# Mutating a minibinder against a HicB family antitoxin

The target is a HicB family antitoxin from a type II toxin-antitoxin system in Cytophagales, or possibly one domain of that protein.

Target sequence: MKQATYRVLLRKEPEGVYTAIVPSIPGCVTWGETIEEAIAMAREAAEGCLEVYAEKGIPIDDDSETFEYSINLPVAPLTDQAA

The binder is a 94-residue minibinder that starts as: GERVLYINFAREVRRSNHGIRLRAYALVEKENGLFVVTYDLRTKRIEEIEFLGEEEPSEEEIREAIRLVREHMREILKNADPDRPPKNVRIRPR

Folding the sequences together gives this model.
């Protein structure tokens, strides 16, 4: 069985839980009470989803060709919608 | 036939409106493909249906996928706290 790489994006929510998203796997979104739990749940969800996709013969690309950068932008205050 | 194989739940909070967005992403198999169905736990509406496969599904197949997702949501959330749903649920046929 070959290895595949998937990014996990974590967002800390105001109530102190974490949302986890695996962007390269459709429908692979979960959550946890801690960072560690959210990562564990994301791994479990990714494994479960990939098992389903493989059973159905649906190709899913991993993140081996995905590059990620963070940028810092000045942002204007929220305003009314522009036309 | 069609059947639900796996469901992921997401819990997001939008800071600007203080709303919690609770969604389920259900994987529903069809003979020649897979539906990814997005369900909103609060409104109980289907927000999106994506099909992954070569043959376009019929309207009947789409309606059945929706029905199955709603059925499973009722059962899974019957006694659950809707603000803290399960995280991942594997559906095992018997």
């Amino acid at each position: 069985m070959k290895q595949a790489t998937y990014r996990v994006l974590l967002r800390k929510e105001p109530e102190g839980v974490y949302t986890a998203i695996v962007p390269s796997i459709p429908g692979c979104v979960t959550w946890g009470e801690t960072i560690e739990e959210a990562i564990a749940m994301a791994r479990e969800a990714a494994e479960g989803c990939l098992e389903v996709y493989a059973e159905k013969g649906i190709p899913i690309d991993d993140d081996s060709e995905t590059f990620e950068y963070s940028i810092n932008l000045p942002v204007a205050p929220l305003t009314d919608q522009a036309a | 036939g069609e059947r639900v194989l796996y469901i992921n739940f997401a819990r997001e909070v939008r800071r600007s409106n203080h709303g919690i967005r609770l969604r389920a992403y259900a994987l529903v198999e069809k003979e020649n493909g897979l539906f990814v169905v997005t369900y909103d736990l609060r409104t109980k509406r289907i927000e999106e249906i994506e099909f992954l496969g070569e043959e376009e599904p019929s309207e009947e197949e789409i309606r059945e996928a929706i029905r199955l997702v709603r059925e499973h949501m009722r059962e899974i959330l019957k006694n659950a706290d809707p603000d803290r749903p399960p995280k991942n649920v594997r559906i095992r046929p018997r």

The site on the target spans strands bearing T19, V29, T30 and W31, neighbouring loops, and a helical stretch from E37 to K56. It mixes nonpolar residues such as M41, A45, C49 and V52 with charged ones, mostly glutamates.

All structures and binding effects described here come from computer prediction, not from laboratory tests. Each mutant is built on the current lead, the best design so far, and compared with it.

## E29F

Where does E29F stand relative to the current lead, our starting design? Behind it in predicted binding. The binder's E29, on strand 2, rests against the target's K56 and forms a salt bridge with it. Phenylalanine cannot supply that negative charge, which may explain the drop, but the mutant's placement is too uncertain to read new contacts from.

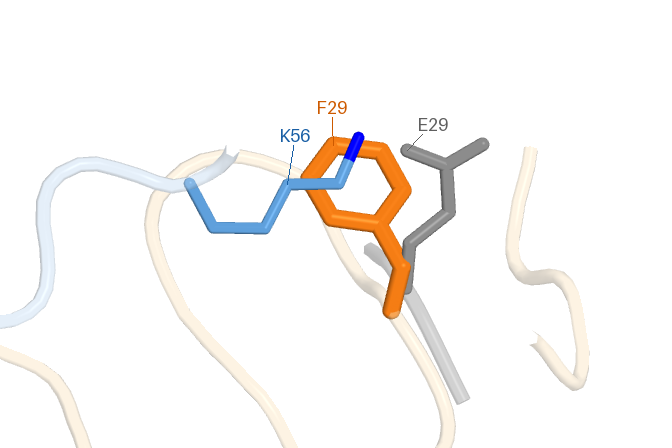
E29F near the target's K56, with the old side chain in gray, the new one in orange and target residues in blue. These views use one predicted model apiece and draw its polar contacts as dashes; only those that persist from model to model count as bonds in the text.

## K87E

Would K87E hurt the binder's grip? Yes, it is predicted to weaken binding. The binder's K87, in a loop, lies against the target's W31 and M41 and forms a salt bridge with E37. Glutamate makes no lasting contact, plausibly because E37 repels it. The binder's N8 and F9 gain hydrogen bonds to the target, but its Y6 and N88 lose theirs.

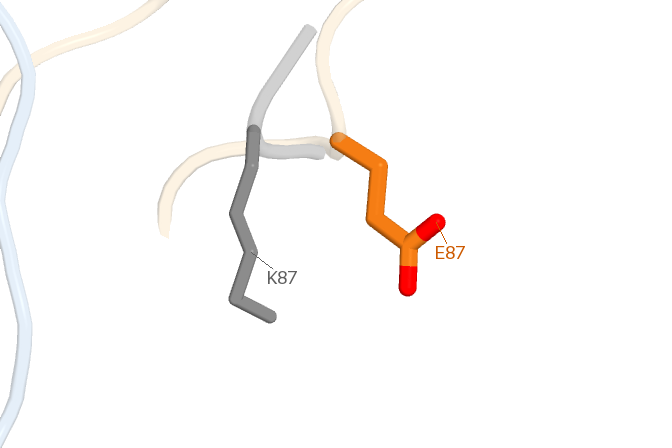
K87E, with the old binder laid onto the new pose and no target residue close enough to draw.

## E29D

Does E29D make this a weaker binder? Not weaker, just equivalent in the prediction. Aspartate is one carbon shorter than glutamate, yet it keeps the packing and the salt bridge with the target's K56. Taken with E29F, this suggests that charge matters more here than exact reach. The lead keeps E29.

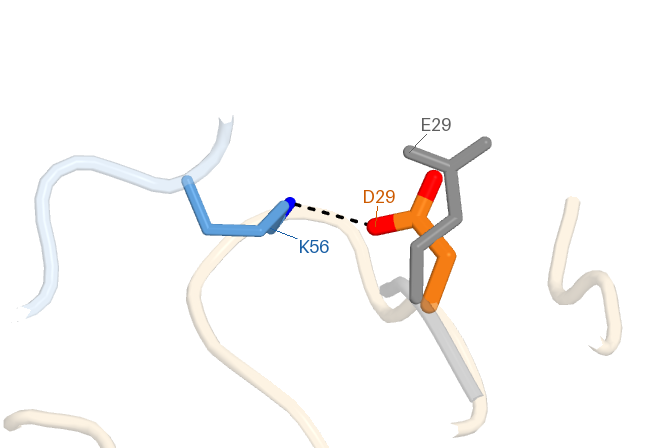
E29D beside the target's K56.

## N88A

Does N88A leave binding unchanged? No, predicted binding goes down. On strand 5, the binder's N88 hydrogen-bonds to the target's T30 and the backbone of M41, and touches A45. Alanine lacks the amide that bridges the target's strand and helix. That is a likely cause, though the mutant yields no reliable arrangement to inspect.

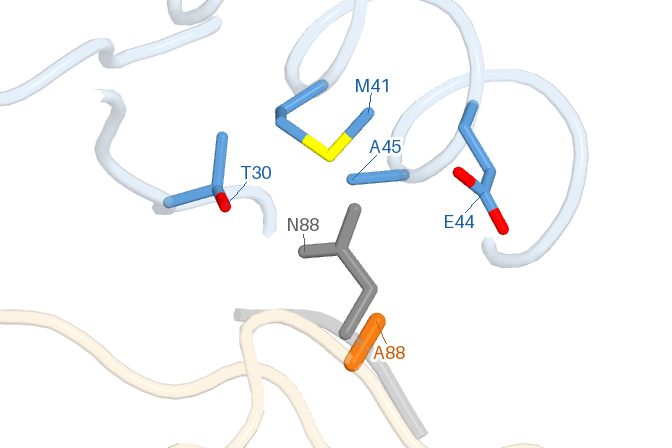
N88A with the target's T30, M41, E44 and A45.

## R11Y

Is R11Y expected to bind more strongly or more weakly? Neither; about equally. The binder's R11, on strand 1, forms a salt bridge with the target's E15. Tyrosine gives this up but keeps the packing on V17 and W31 and the backbone hydrogen bond to T19, while the binder's I20 picks up contact with E15. The charge appears dispensable, but the lead keeps R11.

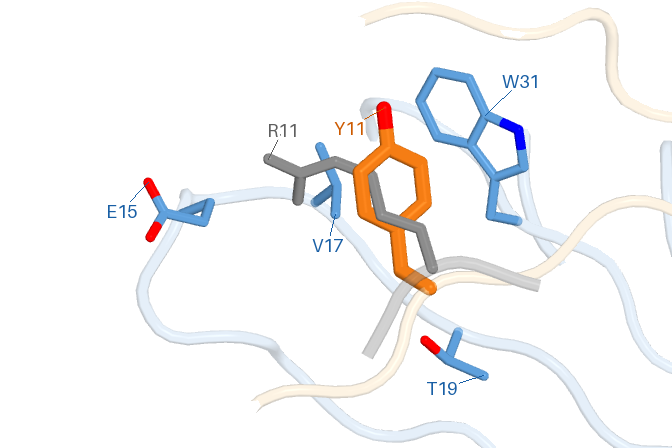
R11Y with the target's E15, V17, T19 and W31.

## N8W

How does N8W compare with the current lead? It falls behind in predicted binding. The binder's N8, on strand 1, hydrogen-bonds to the backbone of the target's G27. Tryptophan's double ring may be too bulky for this spot, although the mutant's position on the target is too doubtful to confirm a clash.

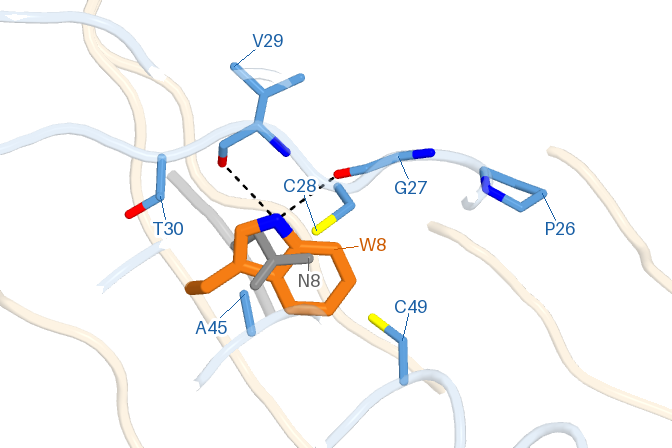
N8W among target residues including G27, V29, A45 and C49.

## L34I

Would L34I loosen the binder's hold? No, it is predicted to improve it, and this mutant becomes the current lead. On strand 3, the binder's L34 sits against the target's V52, Y53 and I58. Isoleucine keeps these partners and adds K56; its branching near the backbone suits a strand and may fit this patch better.

Elsewhere, the binder's L27 reaches the target's Y53, I20 touches E15 and R92 forms a salt bridge with E51, while R11 leaves V17.

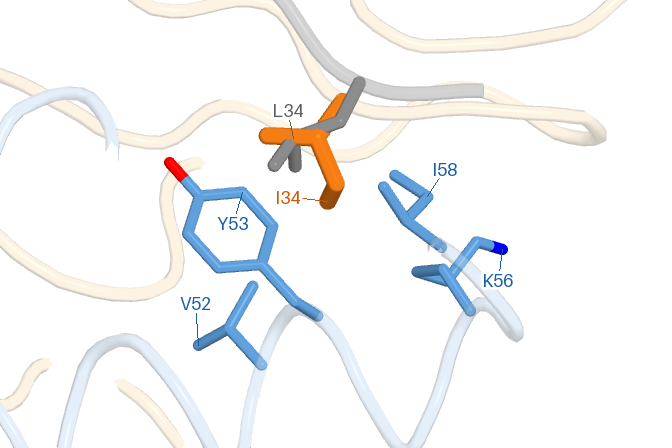
L34I with the target's V52, Y53, K56 and I58.

## Y25P

Might Y25P make the binder weaker? No, its computed binding is equivalent. The binder's Y25, on strand 2, lies against the target's G27 and V29, and so does proline. The binder's N8 gains contact with V29, while some contacts with the target's helix disappear, including R92's salt bridge. Proline usually disrupts strands, so this tolerance is surprising, but it suggests the aromatic ring is not essential. Y25 stays.

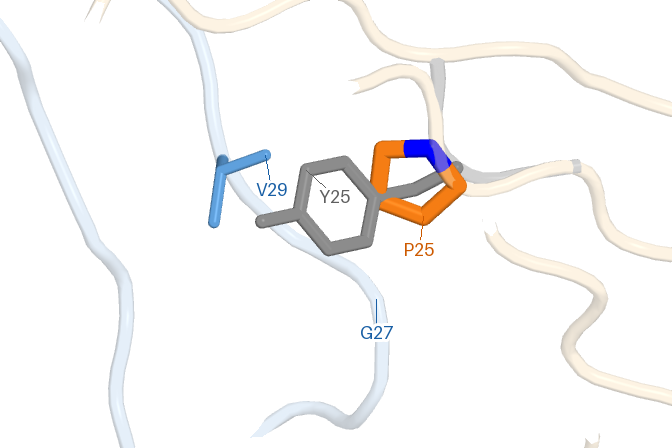
Y25P beside the target's G27 and V29.

## V36T

Does binding stay the same with V36T? No, predicted binding falls sharply. The binder's V36, on strand 3, only grazes the target's P26, G27 and Y53, and threonine still grazes the last two. Small shifts elsewhere, such as the binder's K87 no longer packing on the target's E37, hardly explain so large a loss. Threonine swaps a methyl for a hydroxyl, so one possibility is that this position tolerates polarity poorly.

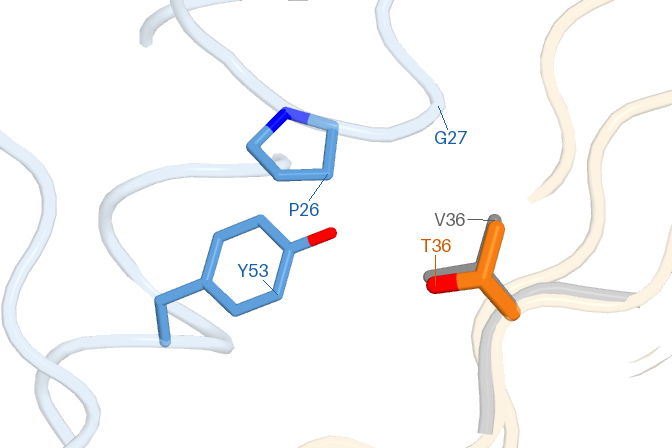
V36T with the target's P26, G27 and Y53.

## L22V

Which word fits L22V's predicted binding, stronger or weaker? Stronger, so it becomes the current lead. Neither leucine nor valine at this strand 2 position keeps in touch with the target. The binder's V13 gains a backbone hydrogen bond to the target's E13 and P85 settles against W31, while I20 and K87 stop packing on E15 and E37. The benefit is presumably indirect, perhaps from valine's preference for strands.

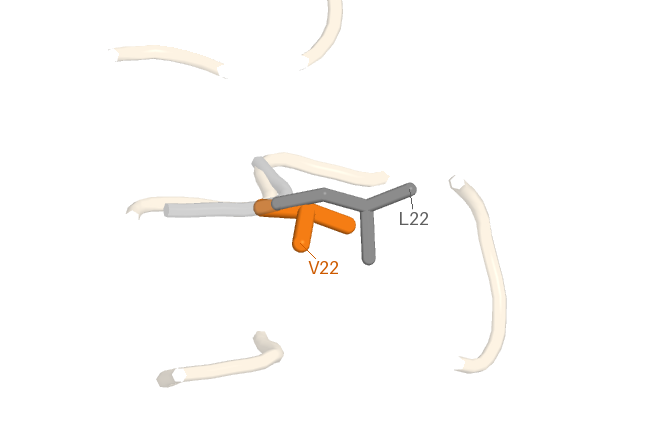
L22V, with no target residue near enough to draw.

## R84V

Where does R84V stand against the current lead? Behind it, by prediction. The binder's R84, in a loop, lies on the target's W31 and forms a salt bridge with E33. Short, uncharged valine holds neither, and the binder's P85 loses its backbone hydrogen bond to W31. New contacts from the binder's F9 and A10 to the target's T30 apparently cannot compensate.

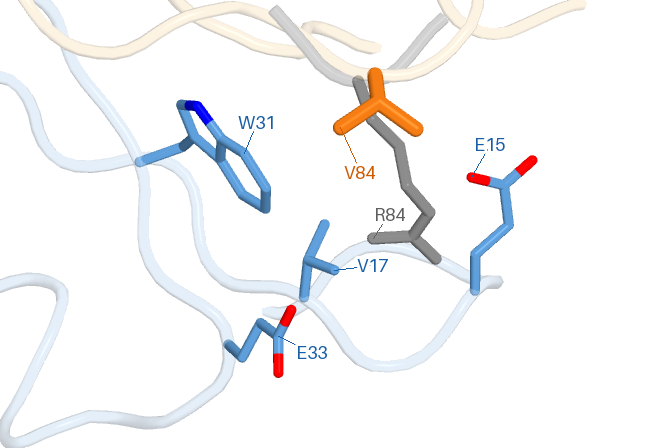
R84V with the target's E15, V17, W31 and E33.

## K87N

Would K87N hurt the binder's grip? Yes, the modelled grip weakens. Asparagine still touches the target's M41 and trades lysine's packing on W31 for a hydrogen bond, but the salt bridge with E37 is gone. The binder's P85 also loses its backbone bond to W31. A short, neutral polar group seems a poor substitute for a long, positive one.

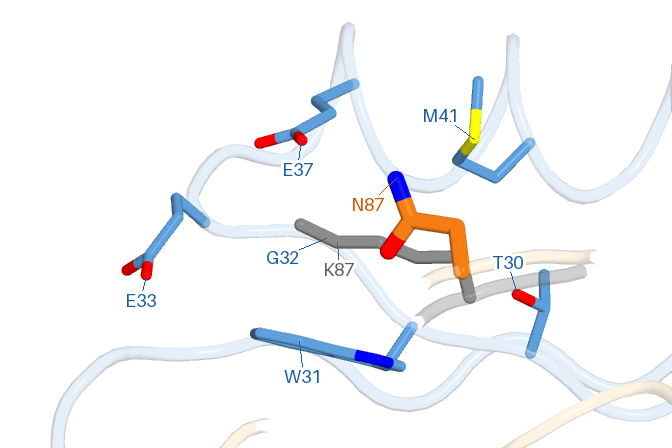
K87N among target residues including W31, E37 and M41.

## N8F

Does N8F make this a weaker binder? Not weaker; stronger, in fact, according to the prediction, and it becomes the current lead. The binder gives up N8's hydrogen bond to the target's G27, and phenylalanine nestles against V29, A45 and C49. A single ring probably fills this nonpolar space where tryptophan is too large, although N8W was tested on an earlier lead.

The neighbours adjust too. The binder's Y6 moves from the target's E44 and A45 to V52, L27 leaves V52, and N88 gains a hydrogen bond to E44.

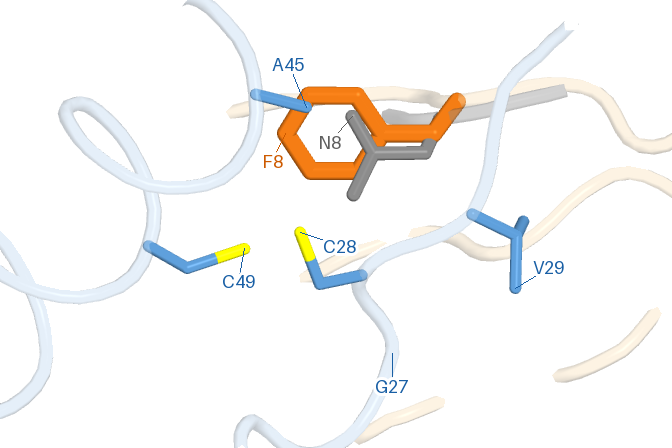
N8F among target residues including G27, V29, A45 and C49.

## K87F

Does K87F leave binding unchanged? No, computed binding declines. Phenylalanine lies against the target's W31, E37 and M41, so packing survives, but it cannot form lysine's salt bridge with E37. Glutamate, asparagine and phenylalanine all lose that bridge and all fare worse, which points to the positive charge as what this binder position needs.

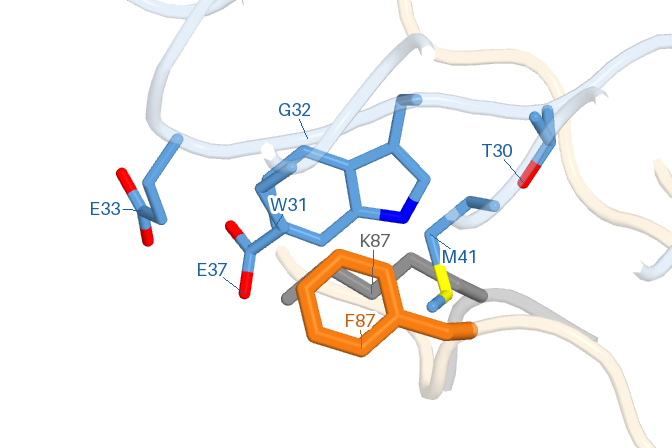
K87F among target residues including W31, E37 and M41.

## L52F

Is L52F predicted to bind more strongly or more weakly? Neither; it is about equal. The binder's L52, on strand 4, contacts the target's P26, Y53 and I58. Phenylalanine keeps P26 and I58 but loses Y53, while the binder's V36 gains packing on P26. This looks like an even trade, and the lead keeps leucine.

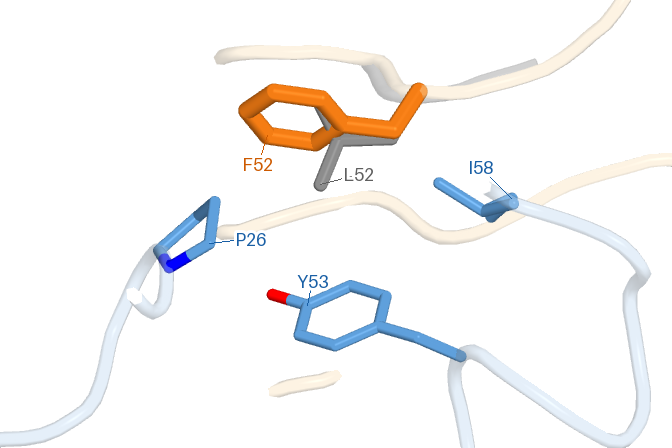
L52F with the target's P26, Y53 and I58.

## V36I

How does V36I compare with the current lead? It is level in predicted binding. Where valine only brushes the target's G27 and Y53, isoleucine presses against P26 and G27. In exchange, the binder's F8, Y25 and R84 lose packing on the target's V29, G27 and W31, respectively. Taken with V36T, this suggests that staying nonpolar matters more than extra contact. V36 stays.

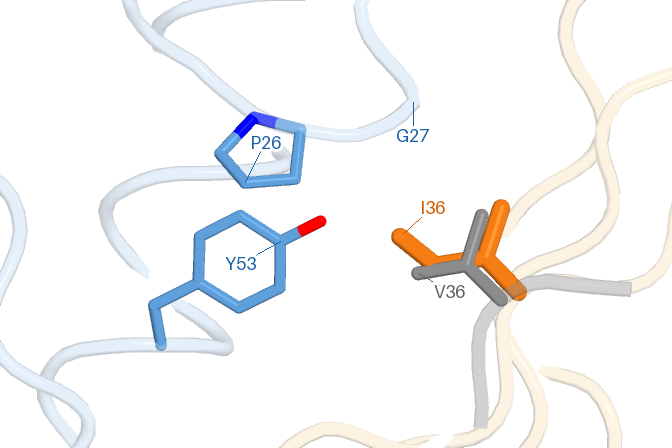
V36I with the target's P26, G27 and Y53.

## N88Y

Would N88Y loosen the binder's hold? Yes, it is expected to weaken binding. In the current lead, N88 hydrogen-bonds to the target's T30, E44 and the backbone of M41. Tyrosine bonds to and rests on E44 but loses the others, though the binder's L27 regains the target's V52. As with alanine, losing the compact bridging amide is the likely cost.

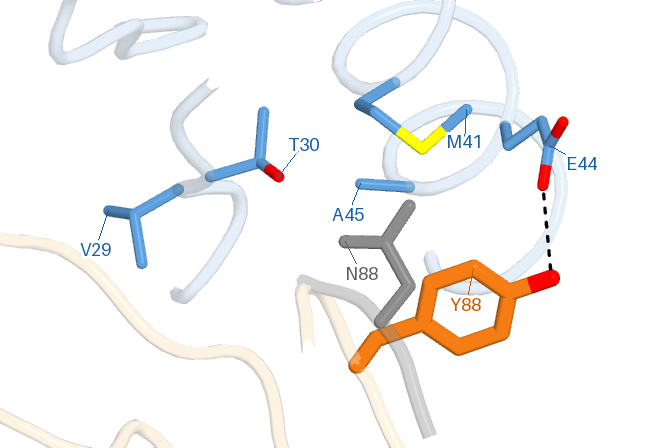
N88Y among target residues including T30, M41 and E44.

## What this target wants from a binder

The best design carries N8F/L22V/L34I. It is predicted to bind far better than the starting design, and its interface is modelled with confidence.

Final sequence: GERVLYIFFAREVRRSNHGIRVRAYALVEKENGIFVVTYDLRTKRIEEIEFLGEEEPSEEEIREAIRLVREHMREILKNADPDRPPKNVRIRPR

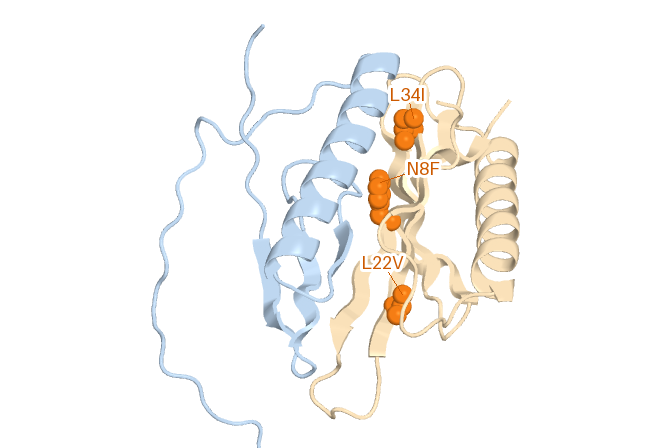
The whole final complex, with the target in pale blue, the binder in pale orange and the side chains that differ from the start as orange spheres.

The predictions favor well-fitted nonpolar side chains at the binder's strand positions: phenylalanine at 8 against the target's V29, A45 and C49, and isoleucine at 34 against V52, Y53, K56 and I58. They also favor valine at binder position 22, away from direct contact, and accept valine or isoleucine at 36.

For polar contacts, they favor an acid at binder position 29 facing the target's K56, arginine at 84 and lysine at 87 along W31 and paired with E33 and E37, and asparagine at 88 linking T30, M41 and E44. Binder positions 11, 25 and 52 appear more forgiving, though each has only one substitution to judge by.

The predictions weigh against removing the charges at binder positions 29, 84 and 87, replacing the amide at 88, placing tryptophan at 8 and, especially, putting polar threonine at 36.